# A helical minibinder against a ubiquitin-like domain

The target is a ubiquitin-like domain-containing protein from Percomorphaceae: MKSPERGKTNLRVGVSKQLSCYKNPLHAHIFENSTEEILLSTTSFIQVALMEITITMLNGSCVTLTVNPGDTVASLKGLIQRQMNVPPQCQKLTICNGQVKILTDNSKPLSYYGLVSGSKVSLLVVEPVNIQVFLKNEKGQTSTYDIDPDETVQGFKSKVYSRERIPVDQQRLIYQGKEMMNGKLTDYGVEALGTIYLTLRLRGG

The starting binder has 68 residues: DEELIEELREFFRDLLRAVRRSGKPELYELMREKGEIVEALAREGRITRREAESFKRQAFRAVREALQ

Folding the sequences together gives this model.
Amino acid sequence: MKSPERGKTNLRVGVSKQLSCYKNPLHAHIFENSTEEILLSTTSFIQVALMEITITMLNGSCVTLTVNPGDTVASLKGLIQRQMNVPPQCQKLTICNGQVKILTDNSKPLSYYGLVSGSKVSLLVVEPVNIQVFLKNEKGQTSTYDIDPDETVQGFKSKVYSRERIPVDQQRLIYQGKEMMNGKLTDYGVEALGTIYLTLRLRGG
Amino acid sequence: DEELIEELREFFRDLLRAVRRSGKPELYELMREKGEIVEALAREGRITRREAESFKRQAFRAVREALQ
């Protein structure tokens, strides 16, 4: 059965698709009726709410997106991910309205940054920031690891296993006197050029 | 970082000269516009040197590919 649900899902999907169609030429479908609708009809209410913006990249690629001024920066970054295949964490978005503004707060609406229909948004693609940390074993040997700032303790132990061949369950990682067990390395204060100490859990001893 | 800002200015100036010789005005305007944005971000301390180097490589690659 593929019939769409009549009550809710179908209405929402239909509304979304109709919304993108509208600048109604006659325009006049003007009073449309229900609430978020200041005149939600298919057409007029949605025209009031929507704007078109253009995203451009250094490589000359561009795309025009239809968005709501109340959409968040996070929502826009999700749309860009889907349309241009750039992960949100690799997106630095800017606009230039006399001054360059970076869309830094993912929770803010686009209108907070002054986006209007016709705005041009520059997408600068950044590589994920990696930090370098040191791992020092009980023999005093030091190894260097490049980690993502969001690296988890378990993910780091897996990297240590891959390189040092020490099973994850035998690894005890200590930073500034505190054993790291769960969560992110940064939850324990690990920062660039920090030293993590590796000791081994004893077996049979 | 005034050194980074001057490096970016010099890079994009040289890049734009090369693009001008190619006779591709849309590419020229794109590179000019993006260069101004990257420089502004550097003046405001909103990009790192590593990011700036990445942007320079991206711009160079885009120009190289467009001139093929």

The binder's second and third helices lie across target strands bearing Thr56, Lys92, Thr94, Ile102, Lys120, Ser122 and Leu124, and reach loops bearing Leu58, Asn59 and Val126. All structures, and all judgments of stronger, weaker or unchanged binding, are computed rather than measured. Each candidate is made by mutating the best design so far and is compared with it.

## Helix 3

The first candidate combines Arg57Tyr and Ala59Arg. The original residues only graze target Glu127 and Leu58, respectively. The predicted interface is plausibly much less stable afterward, and no reliable pose emerges. Arginine may be too large for the alanine's space, but the two effects cannot be separated.

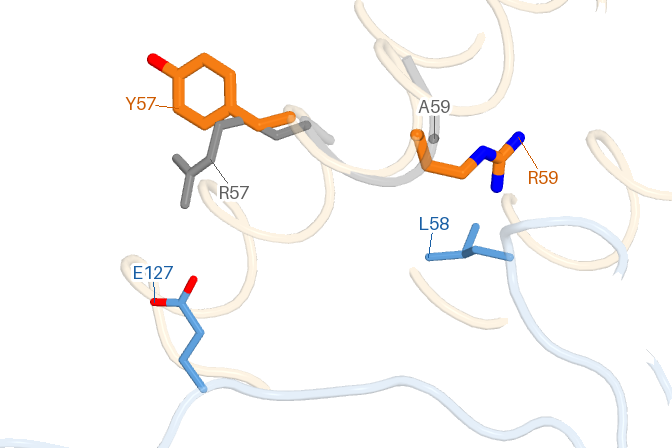
Arg57Tyr and Ala59Arg, laid onto the earlier pose near target Leu58 and Glu127, with old side chains gray, new ones orange and target residues blue. Dashes in these pictures mark polar contacts in a single prediction; the text counts only contacts that most of the models share.

Phe55Lys replaces a ring that rests on target Leu58, Leu124 and Val126. The change is predicted to hurt binding badly, leaving the binder's placement uncertain. In this design, the hydrophobic patch probably depends on the ring for cover.

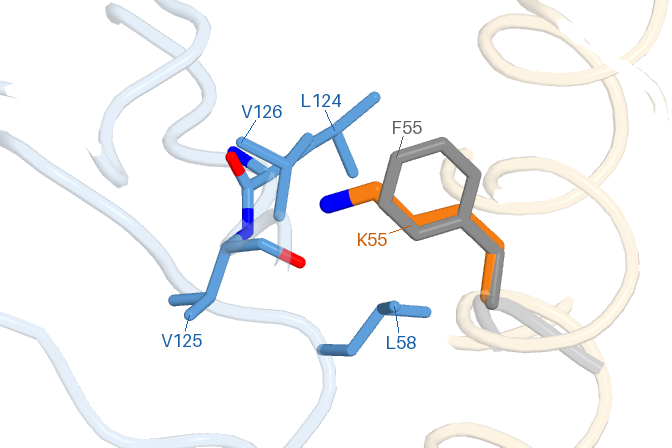
Phe55Lys, laid onto the earlier pose beside target Leu58, Leu124 and Val126.

## Around the target's Leu58 loop and Lys120

Lys34Arg alters a helix 2 residue that hydrogen-bonds to target Thr56 and Ser122 and lies against Thr56 and Leu58. With the best design so far as the baseline, it lowers predicted affinity. Arginine still bonds to both hydroxyl-bearing residues, but its backbone partner shifts from Thr56 to target Met57. Binder Leu30 and Met31 gain contacts while Ile47 and Gln58 lose packing, suggesting that the larger group disturbs the fit.

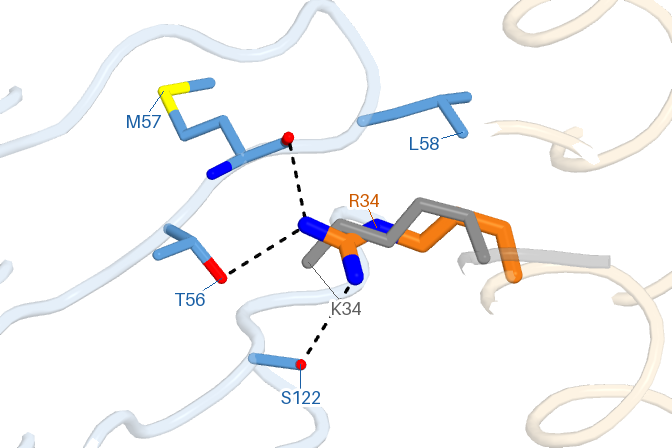
Lys34Arg with target Thr56, Met57, Leu58 and Ser122.

Ala62Met lengthens a helix 3 side chain that touches target Asn59. It produces a large loss in modelled binding, with no dependable pose. A long, flexible chain may fit poorly against this loop.

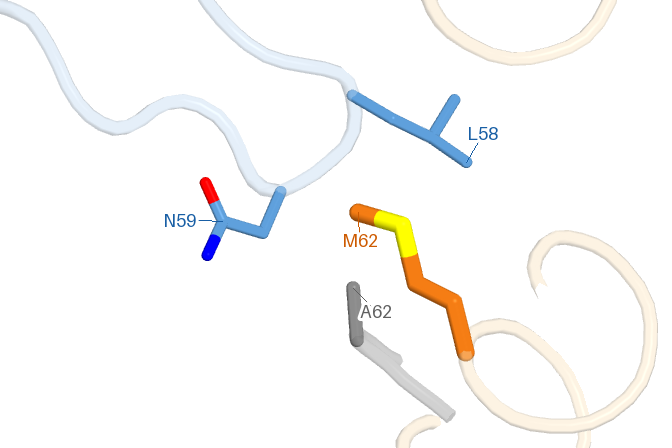
Ala62Met beside target Leu58 and Asn59.

Glu33His replaces the helix 2 glutamate that forms a salt bridge with target Lys120. Predicted affinity stands far below that of the best design so far, and the complex cannot be modelled with confidence. Losing the negative charge opposite the lysine is a likely cause.

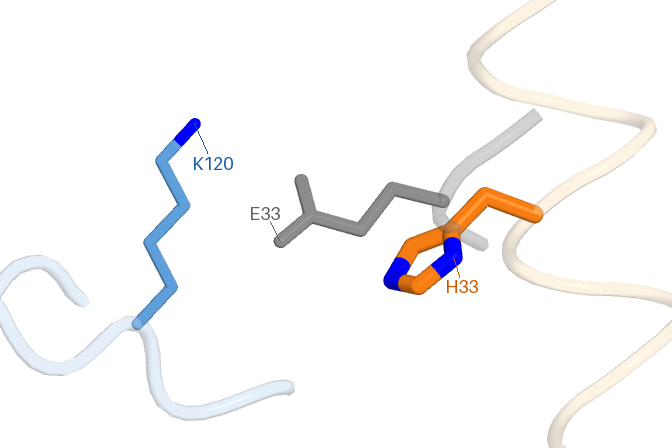
Glu33His beside target Lys120.

The next candidate pairs Leu30His, in helix 2, with Ala62Ile. Leu30 only brushes target residues Met57 to Gly60, while Ala62 touches Asn59. The modelled interface is plausibly more stable, and both mutations are kept. His30 packs on target Leu58 and hydrogen-bonds to its backbone, while Ile62 meets Leu58 and Asn59. Binder Met31, Glu44 and Arg46 gain contacts, although the Glu33 salt bridge lapses. Compact, branched isoleucine may fit where methionine does not, but neither mutation can be credited alone.

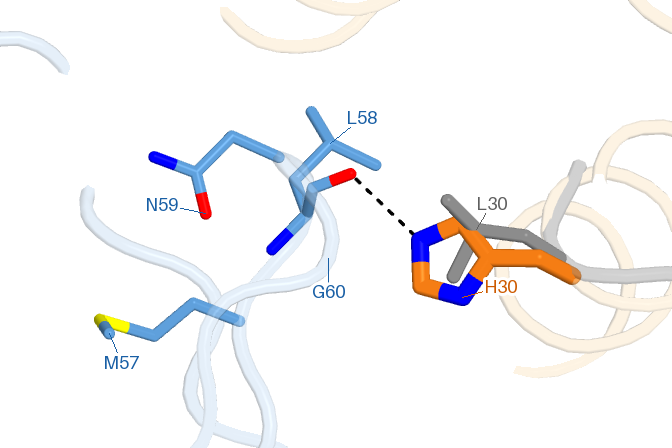
Leu30His near target Met57 to Gly60, with the old binder laid onto the new pose.

## Helix 2 across the strands

Leu41Phe enlarges a residue that now rests on target Lys92 and Ile102. The change is roughly neutral for predicted binding, so leucine stays. The ring additionally reaches target Thr94 and Leu124, while binder Ser54 loses a hydrogen bond to target Glu127. The gains and the loss may cancel.

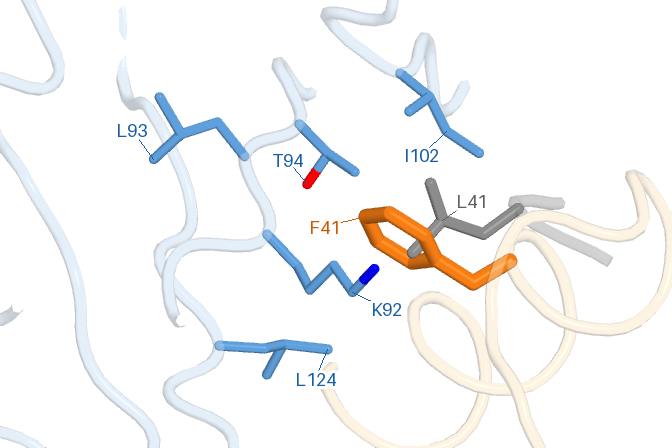
Leu41Phe among target Lys92, Thr94, Ile102 and Leu124.

Lys34Gln replaces the lysine bonded to target Thr56 and Ser122 and packed on Leu58. Relative to the best design so far, it raises predicted affinity and is carried forward. Glutamine retains only the Leu58 packing, and binder Ser54 and Gln58 lose hydrogen bonds, but Glu33 regains its salt bridge. A shorter, uncharged side chain may sit more easily near target Lys120.

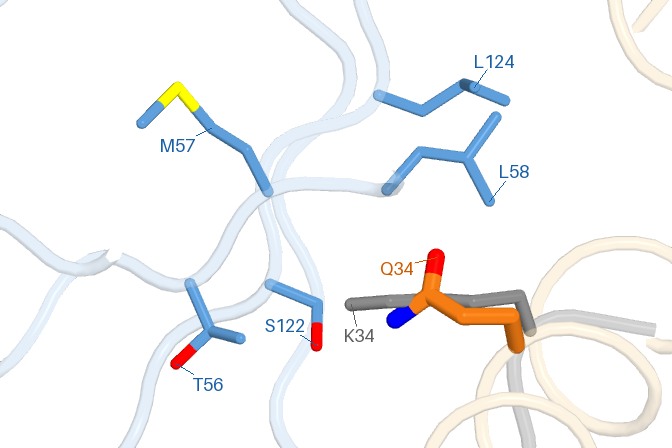
Lys34Gln with target Thr56, Leu58 and Ser122.

Glu33Pro and Arg50His arrive together. Glu33 pairs with target Lys120, whereas Arg50, in helix 3, scarcely reaches target Val129. They produce a large predicted loss in binding. The binder shifts, and although His50 packs on Val129 and bonds to the backbone of target Glu127, Pro33 makes no lasting contact and His30 loses its backbone bonds. Proline removes the charge and tends to distort helices, making it the likelier, though unproven, culprit.

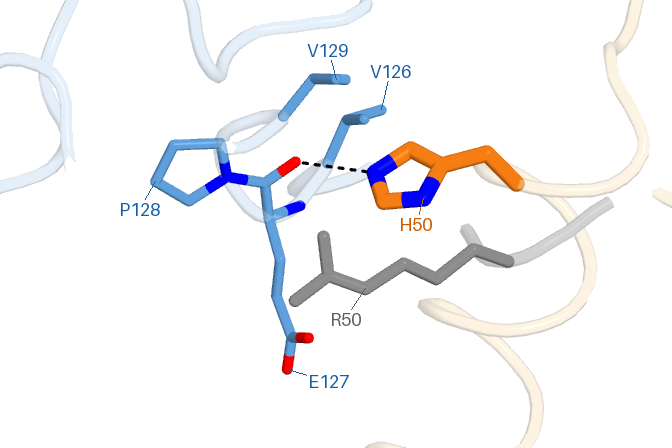
Arg50His beside target Val126, Glu127 and Val129.

Gln34Phe puts a ring in place of the glutamine lying against target Leu58. Computed affinity falls far below that of the best design so far. The ring touches target Met57, Leu58 and Ser122, but the binder moves, breaking the contacts of Leu41 with target Lys92 and Glu44 with target Ile102. Together with the arginine result, this suggests that position 34 has little room for bulk.

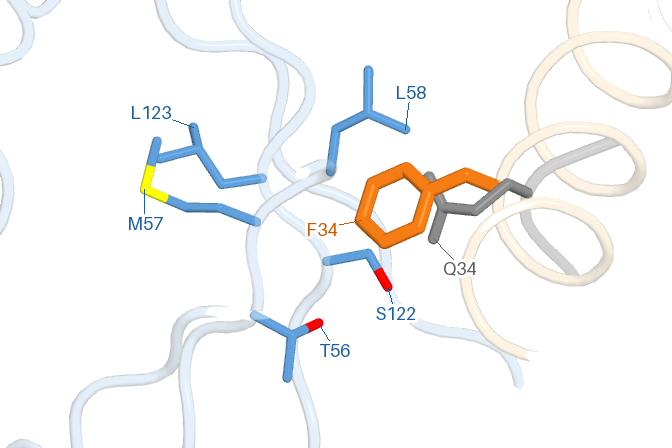
Gln34Phe among target Thr56, Met57, Leu58 and Ser122.

## Side chains surrounding target Leu58

Gln58Met changes a helix 3 residue that packs on target Leu58. The computed interface is plausibly far less stable. Methionine touches the same leucine, so the contacts do not explain the result.

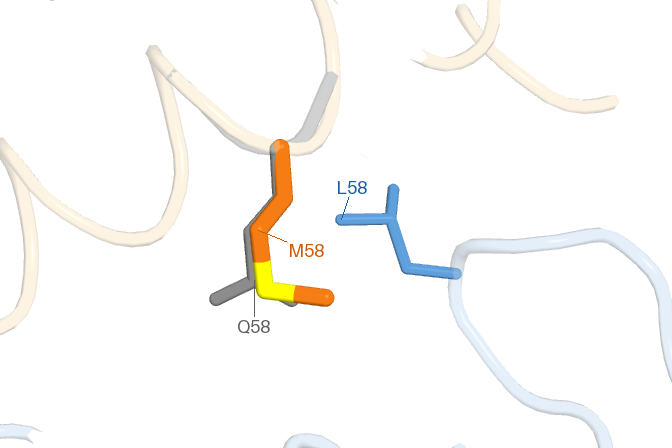
Gln58Met beside target Leu58, with the old binder laid onto the new pose.

His30Phe replaces a ring that now hydrogen-bonds to the backbone of target Met57 and Leu58 and packs on Leu58 and Gly60. The change is expected to hurt binding severely, and no trustworthy pose is found. Phenylalanine is larger and lacks histidine's ring nitrogens, so it probably crowds the loop while leaving its backbone unpaired.

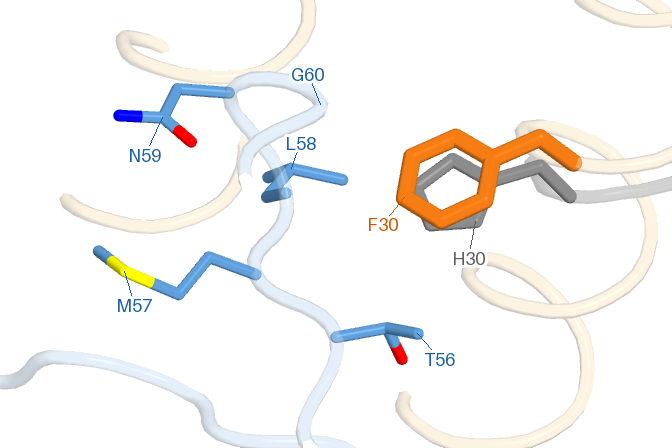
His30Phe beside target Met57, Leu58 and Gly60.

Phe55Lys now returns in a binder carrying His30, Gln34 and Ile62, where the phenylalanine contacts target Leu58 and Leu124. Against this baseline it raises predicted affinity and is retained. Lysine lies along Leu124 and hydrogen-bonds to the backbone of target Val125. Binder Val38 and Leu41 also reach Leu124, and Gln34 bonds to target Ser122, while Met31 leaves Leu58. With His30 and Ile62 now holding Leu58, the ring may have become dispensable. A mutation's effect can thus reverse as its neighbors change.

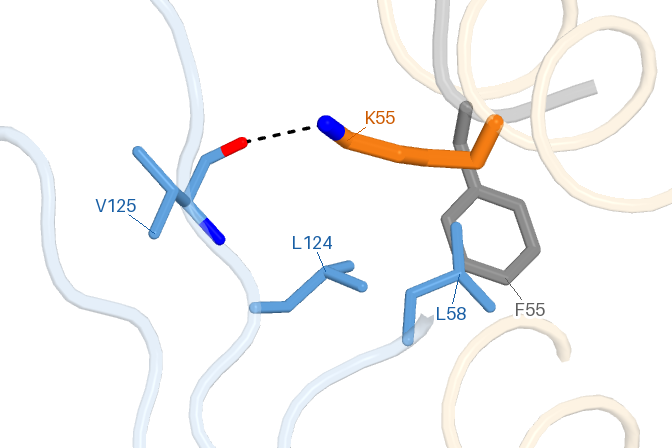
Phe55Lys with target Leu58, Leu124 and Val125.

## The helix faces and their connecting loop

Ile37Leu and Glu51Asp are both conservative substitutions. Ile37, in helix 2, rests on target Thr94 and Cys96, and Glu51, in helix 3, on target Val126. Introduced into the best design so far, they cause a large loss in predicted binding and leave the pose unresolved. Altered branching at 37 or shorter reach at 51 could each spoil the packing.

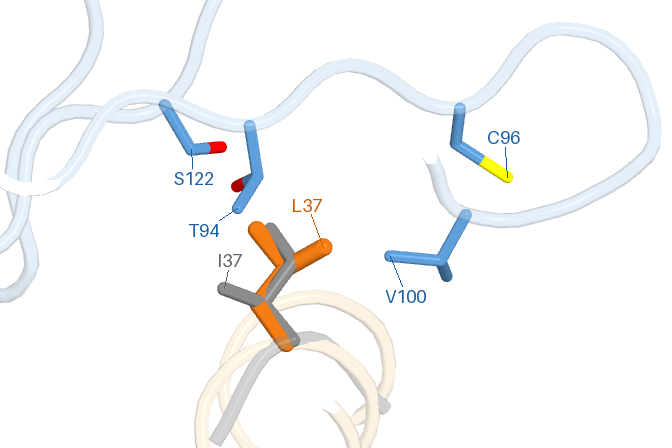
Ile37Leu near target Thr94, Cys96 and Val100.

Met31Lys, in helix 2, and Ala59Tyr, in helix 3, change residues that make only glancing contact with target Leu58. Modelled affinity stands far below that of the best design so far, with no credible pose. A charge near the leucine or added bulk could be responsible. Both candidates that enlarge Ala59 fare poorly, but each carries a second mutation.

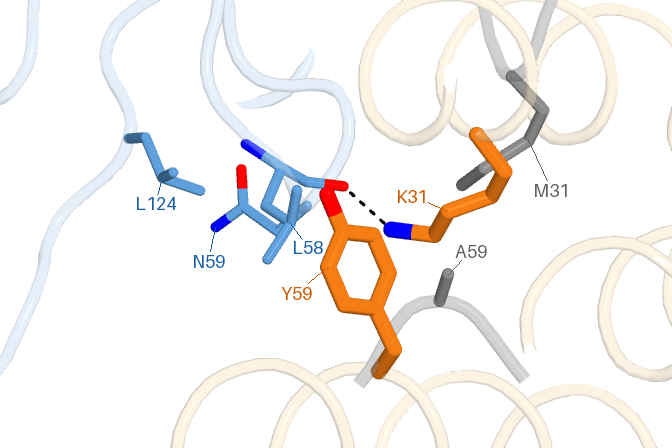
Ala59Tyr and Met31Lys near target Leu58, Asn59 and Leu124.

Ser22Ala changes a helix 1 residue with no persistent target contact, and the accompanying Arg46Glu changes a loop residue touching target Thr104. The predicted interface is plausibly more stable, and both are kept. Ala22 remains out of contact. Glu46 forms a salt bridge and a backbone hydrogen bond with target Lys92 and packs on Ile102 and Thr104, while binder Leu41 gains target Thr94. Reversing the charge beside a lysine is the likely benefit, although alanine may also stabilize helix 1.

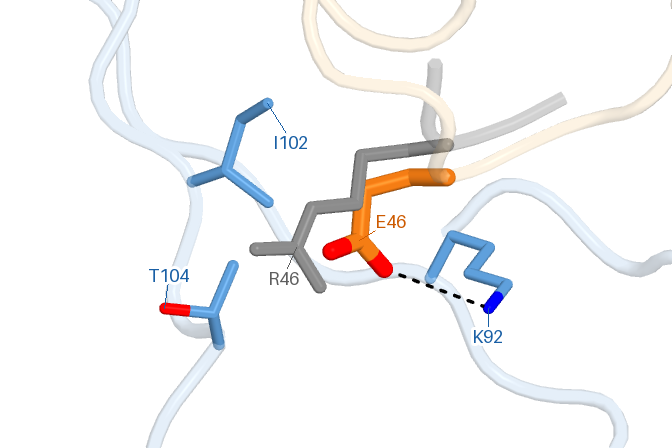
Arg46Glu with target Lys92, Ile102 and Thr104.

## What the target wants

The best design overall carries Ser22Ala, Leu30His, Lys34Gln, Arg46Glu, Phe55Lys and Ala62Ile. It has a confidently modelled interface and is predicted to bind far better than the starting design.

Its sequence is: DEELIEELREFFRDLLRAVRRAGKPELYEHMREQGEIVEALAREGEITRREAESKKRQAFRIVREALQ

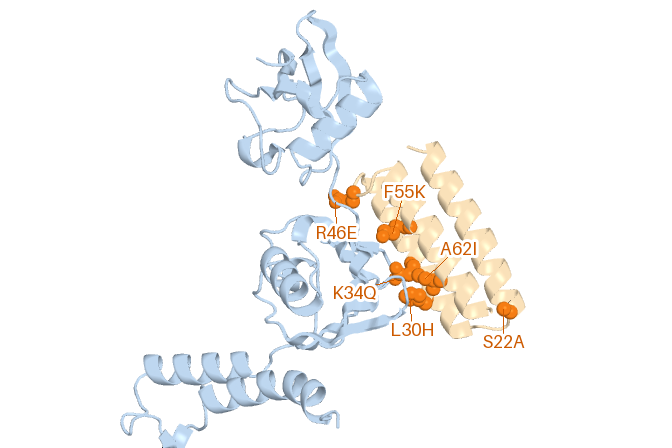
The final complex, with the target pale blue, the binder pale orange and the side chains that differ from the start as orange spheres.

The predictions favor a hydrophobic center: binder Ile37, Val38, Ala40 and Leu41 cover target Thr94, Cys96, Val100, Ile102 and Leu124, and position 41 also tolerates phenylalanine. On either side, glutamates at binder positions 33 and 46 answer target Lys120 and Lys92.

Around the target's Leu58 loop, they favor histidine at binder position 30 for backbone hydrogen bonds, modestly sized polar glutamines at 34 and 58, and branched isoleucine at 62. With these in place, lysine at 55 can pack on target Leu124 and bond to the Val125 backbone, while binder Glu51 covers target Val126.

They disfavor phenylalanine at 30, bulky residues at 34, methionine at 58 or 62, loss of the charge at 33, and removal of Phe55 before target Leu58 has other support. Enlarging Ala59 or altering Ile37 or Glu51 also looks risky, though that evidence comes only from paired mutations.